Researcher: What surface of the target does the binder cover?

Modeller: A patch made mostly of loops, with several acidic side chains and exposed backbone, bordered by helix and strand.

Researcher: The target is a rhodanese-like domain-containing protein from Actinomycetota: MATEVSIDDLADAINHGAYVLDVREQEEYDEAHVPGVVLIPLGELEQRINEVEDGSRVFVICRSGARSLKGADILEANGIDAVSVAGGTMGWIDSGRATE

The starting antibody Fv is: VH: EVQLQESGPGLVKPSETLSLTCTVSGDSIDNYYANWIRQPPGRALEWMGYINRIGNAHYSLSLRSRITISRDTSKNQYSLRLSSVTAADTAMYYCALNPYNMPYLPYWGQGTTVTVSS VL: DIVLTQSPSSLSASVGDRVTITCRASESVDPTGRDRLHWFQQKPGKAPKLLIYLASNLYSGVPSRFSGSGSGTDFTLTISSLQPEDFATYYCQQKKKRIRTFGQGTKLEIK

Computed backbone of the complex, before any changes:
């Protein structure tokens, strides 16, 4: 079962160049997303696993945290060090941080 | 304060396997991705590969058919095996660590020279 | 394969000079909007030392005369006032996907 981290942990990690994977649908991403995230919808993730950067821990985000837990589990099953961001993109927005 | 020290034979015969160990002190290797980088005499640095904190390794395209990186967390060590060596594998070999949540390499060993010669 | 090409390959300069070294990537090193380009200093017989991470961030303990800039495919390392201890070889390095690539190096010599 994948580990969860906070929105504040995510923000700190982004300042150090962390790779952030958004597993929401394209339409959700288009409305607003955490700056610099890479989009791979959850349903496509396993078949697109070779696109995921694994040179450092992968932070997985979705809308509110549920899909990102599943995304992180998929990554870990494929040998990728991953964590889920609790609170998701909604939490990021609620914290007053910028989106793209 | 994390410190790294490479060790292993300085001379390896052509066609044999080069084998090196990096001993890590001051912190657990579980907090890092562990890298090997080499530098042939007078030449540029060449990244060889890494093993991530959960034990999955990734290698440079040019070396992937000949290289294995592994780790032993109980000894706080990780290792390099490079098979079928030739004179082109003569180099200074460095171990290096990036913290698991950072893509950059702040921590390096002092390096160990390996010569491939009959 | 991403190729990092540094310019110049070597240069001679005097103490006190302002020095600029460039690194050009064959394709963008920043697929997520953050530059993953780092700079290292290496003296003969010694391991590389990290100077600049993520294009422009000064690593802890590195003198403020070092700075980095650039984005996309073009990056610059600047030494504002060269000191005797700065004569070394400088490497840019990037990580894209799961591969790290170094530039060929720029050797900085005393004039």

Modeller: The structures and binding effects are computed estimates, and confirming them would take experiments. Numbering runs sequentially along each chain. Binder residues carry VH or VL, and all others are the target's. The template is the best design so far.

Researcher: Does binding go down after VH I54S?

Modeller: No, it is predicted to stay level. The isoleucine in CDR-H2 rests against G79, I80 and D81, while serine only grazes E76. That packing seems dispensable here, but the template stays.

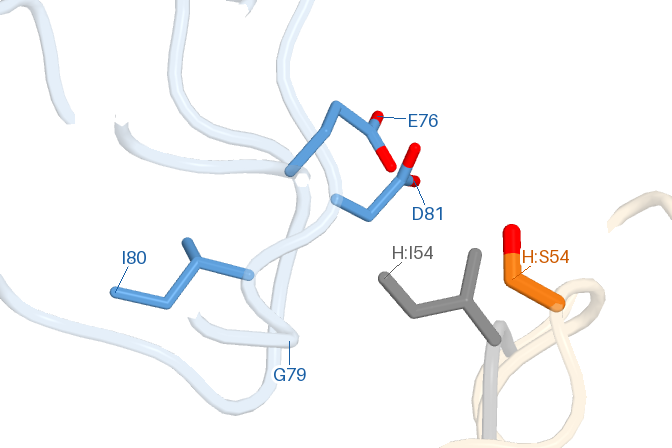
VH I54S near E76, G79, I80 and D81, with the old side chain gray, the new one orange and target residues blue. The close-ups each come from a single predicted structure, whose polar contacts are dashed; the discussion ignores those that don't recur across predictions.

Researcher: How does VH Y33R/Y100F with VL R100M stack up against the template?

Modeller: Far behind in predicted binding. In the template, VH Y33 lies against G55, S56 and D81, VH Y100 pairs backbones with R57, and VL R100 brushes G55. The variant has no reliable docked structure, so the cause is unresolved.

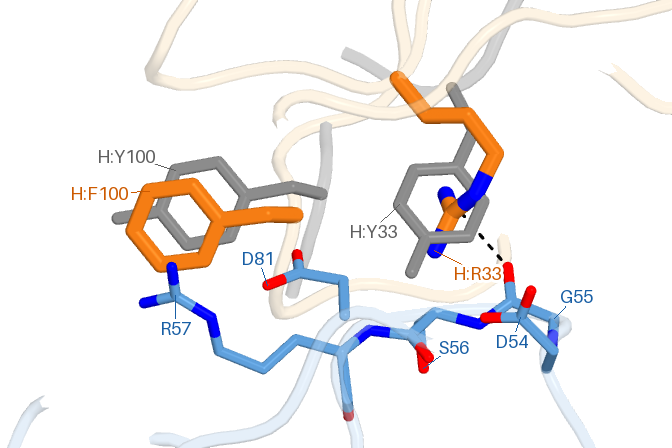
VH Y33R/Y100F with target D54, G55, S56, R57 and D81.

Researcher: Would I regret ordering VH Y100S/M102A?

Modeller: Not really; modelled binding is about unchanged. Serine keeps the backbone hydrogen bond to R57, and alanine still touches H16. Neither large CDR-H3 side chain appears essential.

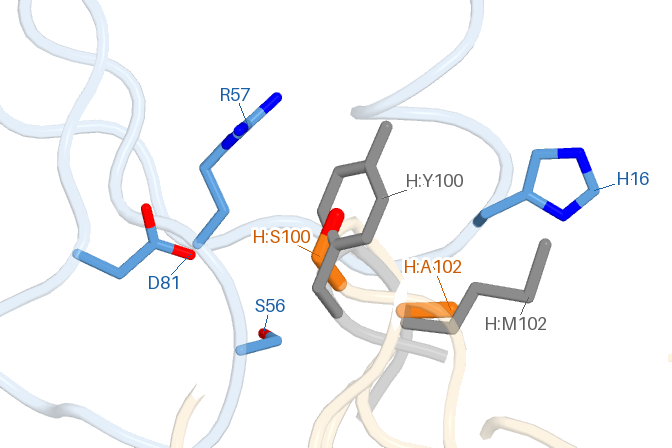
VH Y100S/M102A with target H16, S56, R57 and D81.

Researcher: Would it bind better or worse after VL R98I?

Modeller: Worse, by the prediction. This CDR-L3 arginine touches D54 and hydrogen-bonds to the V52 backbone. Isoleucine keeps only the D54 contact. A shorter, branched side chain may suit this loop less well.

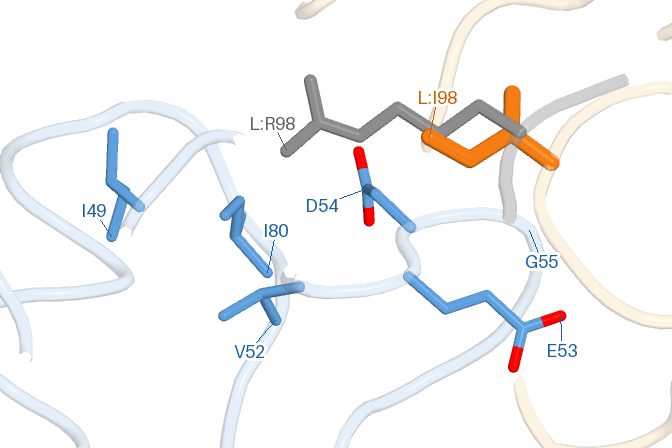
VL R98I beside target V52, E53, D54 and G55.

Researcher: Is VH Y33F/R53E/Y104R a gain, a loss or neutral?

Modeller: A large predicted loss, with no dependable pose. VH R53 originally forms a salt bridge with D81, so glutamate could bring repulsion. But the variant also removes the VH Y33 hydroxyl and puts a charge where VH Y104 skims H16, so no single change can be blamed.

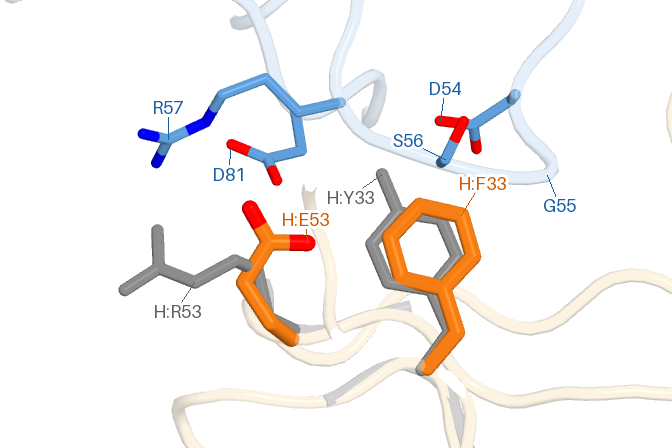
VH Y33F/R53E laid onto the earlier design's pose, near target G55, S56, R57 and D81.

Researcher: How would VH Y100A with VL T32R alter engagement?

Modeller: It leaves computed engagement about unchanged. Alanine preserves both the backbone bond and the packing with R57. In CDR-L1, threonine touches G36, whereas arginine reaches V38 and forms a salt bridge with E53. The extra charge pair brings no evident net benefit.

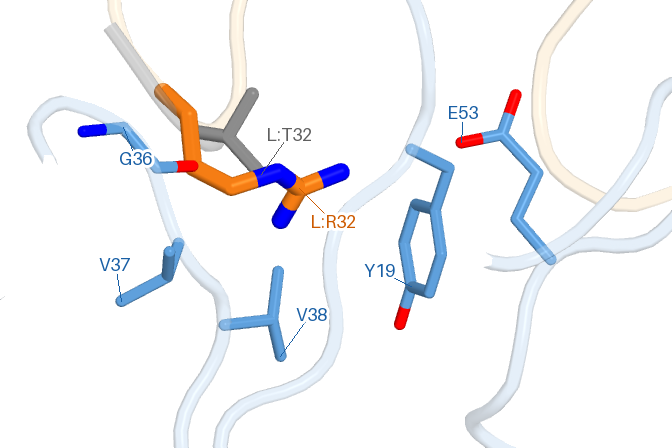
VL T32R near target Y19, G36, V38 and E53.

Researcher: Does binding drop with VH R53Y/I54L and VL R36Y?

Modeller: Yes, it is predicted to drop. VH Y53 touches D81 without a salt bridge, and VH L54 loses contact with G79 and I80. VL Y36 leans on E53, giving up arginine's salt bridge there and its bond to the G17 backbone. VH Y50 and VH H58 also release D54. The lost D81 charge pair is one plausible cause.

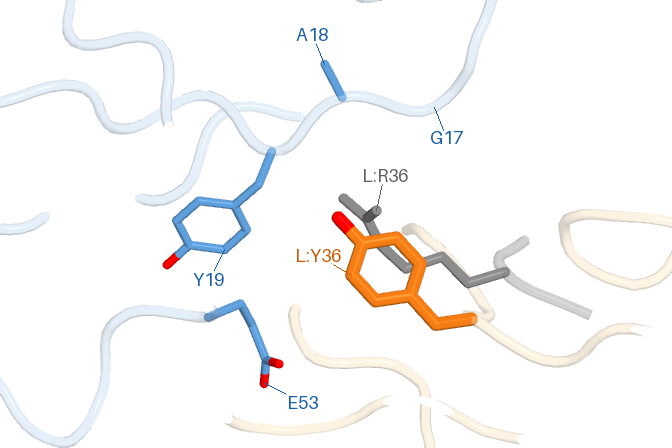
VL R36Y with target G17, A18, Y19 and E53.

Researcher: Where does VH N98L/Y100L/N101F stand against the template?

Modeller: Ahead in predicted binding, so it becomes the template. Asparagine at VH 101 touches only F59, while phenylalanine also reaches D9 and A13. The leucines give up hydrogen bonds to the G55 and R57 backbones, though VH L100 still lies against R57. Wider nonpolar contact may outweigh those losses, but the credit belongs to the set.

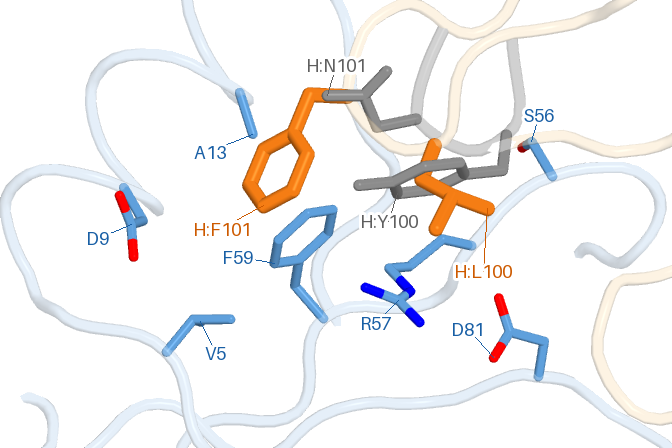
VH N101F/Y100L with target D9, A13, R57 and F59.

Researcher: Is VH Y50R/F101Y an order I'd regret?

Modeller: Probably; expected binding gets worse. Arginine at VH 50 gains a salt bridge with D54 but loses tyrosine's packing and backbone bond at G55. VH Y101 keeps A13 and F59, trading D9 for H16. Perhaps a ring covers the glycine better, or the added hydroxyl is awkward near F59.

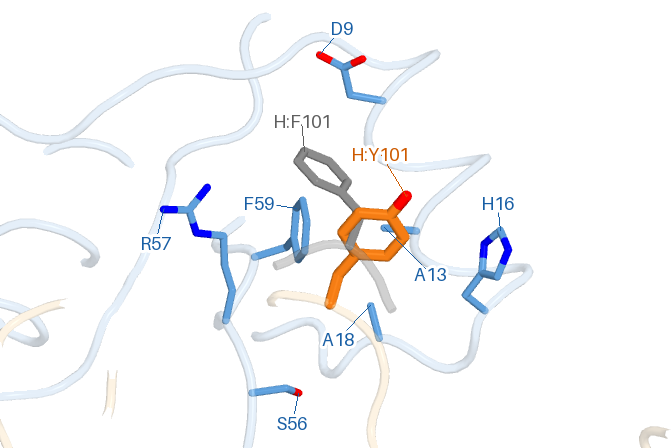
VH F101Y near target D9, A13, H16 and F59.

Researcher: Better or worse with VH L100E and VL R34Q?

Modeller: Much worse, in the prediction. Glutamate gains a salt bridge and a backbone bond with R57, and glutamine loses only arginine's faint contacts with P35 and G36. Those contacts don't explain the drop. Both changes make the binder more negative, which may be unfavorable against an acidic surface.

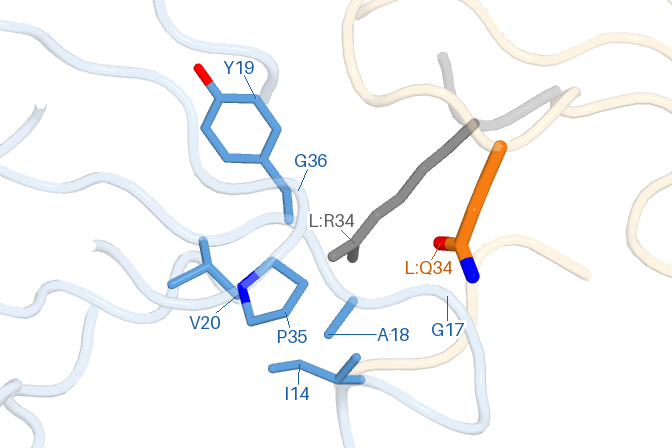
VL R34Q near target I14, G17, A18, P35 and G36.

Researcher: What label does VH Y33F get on its own?

Modeller: A predicted gain, and it is carried forward. The CDR-H1 ring loses its hydrogen bonds to S56, R57 and D81 but now packs against all three and G55. Elsewhere, VH R53 adds a salt bridge with E76. The hydroxyl may not repay the cost of burying it. This also points to the other changes in the earlier VH Y33F/R53E/Y104R variant as the trouble.

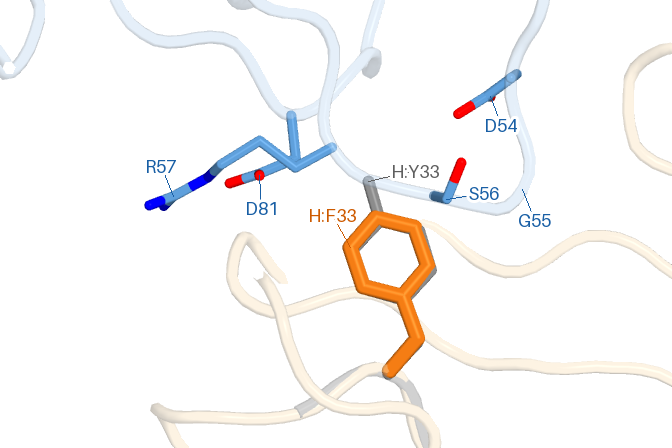
VH Y33F with target G55, S56, R57 and D81.

Researcher: What do VH L100M and VL R36E do to engagement?

Modeller: They weaken it, as modelled. Methionine keeps R57 and adds D81, but VL E36 has no stable contact, where arginine pairs with E53. Placing an acid near E53 is a likely cost, though it isn't tested alone.

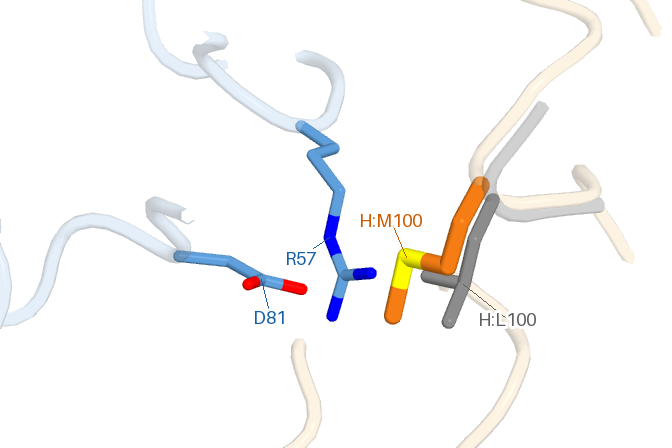
VH L100M beside target R57 and D81.

Researcher: Does binding fall after VH Y50A/R53D?

Modeller: Yes, the predicted fall is large. Alanine loses the tyrosine's hold on D54 and G55. Aspartate forfeits the salt bridges with E76 and D81 and sets its own negative charge beside D81. Either could hurt.

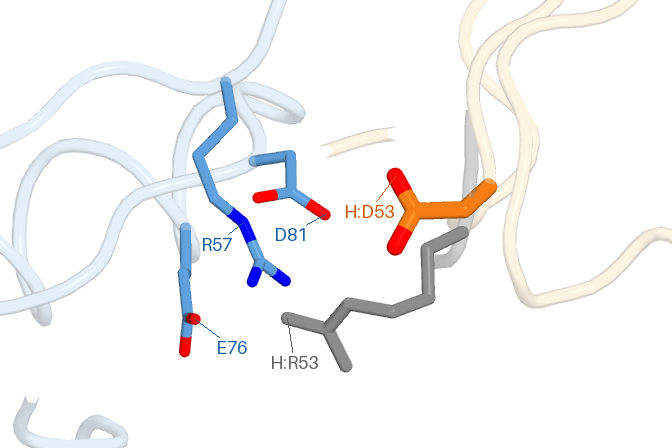
VH R53D near target R57, E76 and D81.

Researcher: How does VH N56S with VL R36Y compare?

Modeller: It comes out ahead in computed binding and becomes the template. Serine keeps asparagine's contact with G79 and adds a hydrogen bond to its backbone. Tyrosine gives up the E53 salt bridge and only brushes G17 and Y19, while VL P31 settles against E53 and VL T32 against Y19 and V38. That salt bridge is apparently expendable, so VL R36Y need not be what holds back the earlier variant containing it.

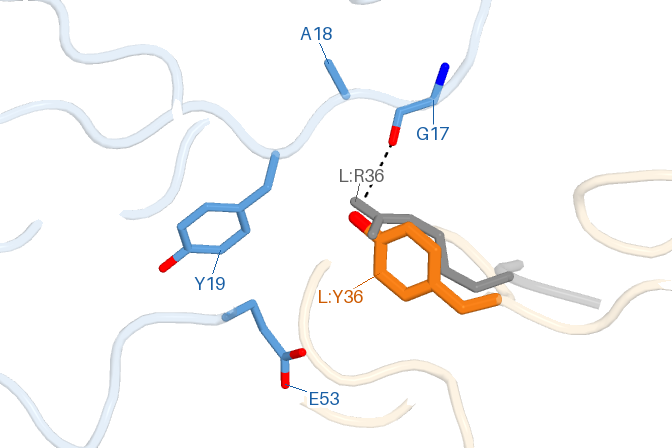
VL R36Y among target G17, A18, Y19 and E53.

Researcher: Would I regret ordering VH I54L/Y104W with VL R98M?

Modeller: No, predicted binding improves, and these changes are kept. Leucine adds I80 to the contacts with E76 and G79. Tryptophan still lies against H16 and also hydrogen-bonds to its backbone. Methionine stays on D54 without arginine's salt bridge. Being unbranched, it may fit better than isoleucine does, or its partners may offset a loss.

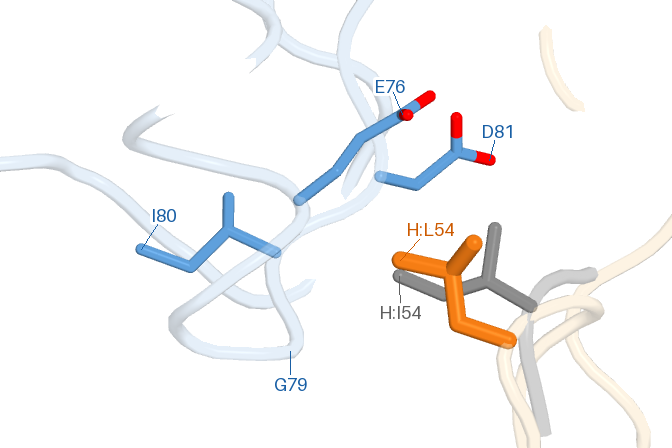
VH I54L with target E76, G79, I80 and D81.

Researcher: Which design is best overall?

Modeller: That one, with a confidently modelled interface and predicted binding far better than the start. It carries VH Y33F/I54L/N56S/N98L/Y100L/N101F/Y104W and VL R36Y/R98M.

Its sequence is: VH: EVQLQESGPGLVKPSETLSLTCTVSGDSIDNYFANWIRQPPGRALEWMGYINRLGSAHYSLSLRSRITISRDTSKNQYSLRLSSVTAADTAMYYCALLPLFMPWLPYWGQGTTVTVSS VL: DIVLTQSPSSLSASVGDRVTITCRASESVDPTGRDYLHWFQQKPGKAPKLLIYLASNLYSGVPSRFSGSGSGTDFTLTISSLQPEDFATYYCQQKKKMIRTFGQGTKLEIK

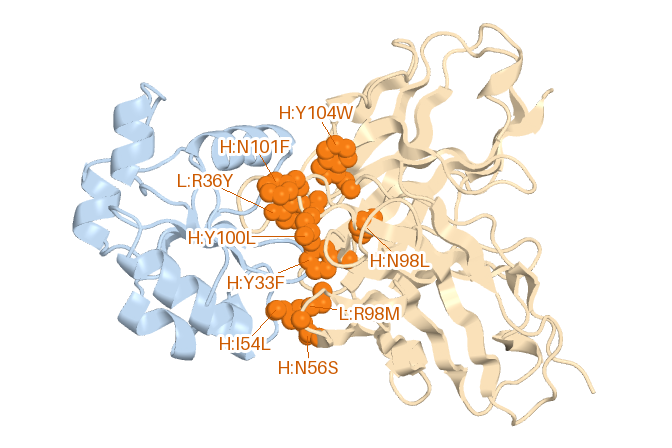
The whole final complex, with the target pale blue, the binder pale orange and side chains that differ from the start as orange spheres.

Researcher: So what does this target want from a binder?

Modeller: The predictions favor aromatic cover over the loop around G55: phenylalanine at VH 33, the one improvement shown in isolation, and tyrosine at VH 50. They favor keeping VH R53 against E76 and D81, since every variant replacing it fares worse, though always alongside other changes. VL K95 also pairs with E53 in the best design, but is never varied.

Around that core, the favored combinations have VH F101 on F59, VH W104 on H16, VH L54 by I80, a small hydrogen-bond donor at VH 56 for the G79 backbone, and a long, unbranched side chain at VL 98 on D54. VH 100 tolerates several sizes.

The predictions argue against adding acids, as every variant with a new one loses ground. They also caution against chasing salt bridges, because a new charge pair does not reliably improve modelled binding.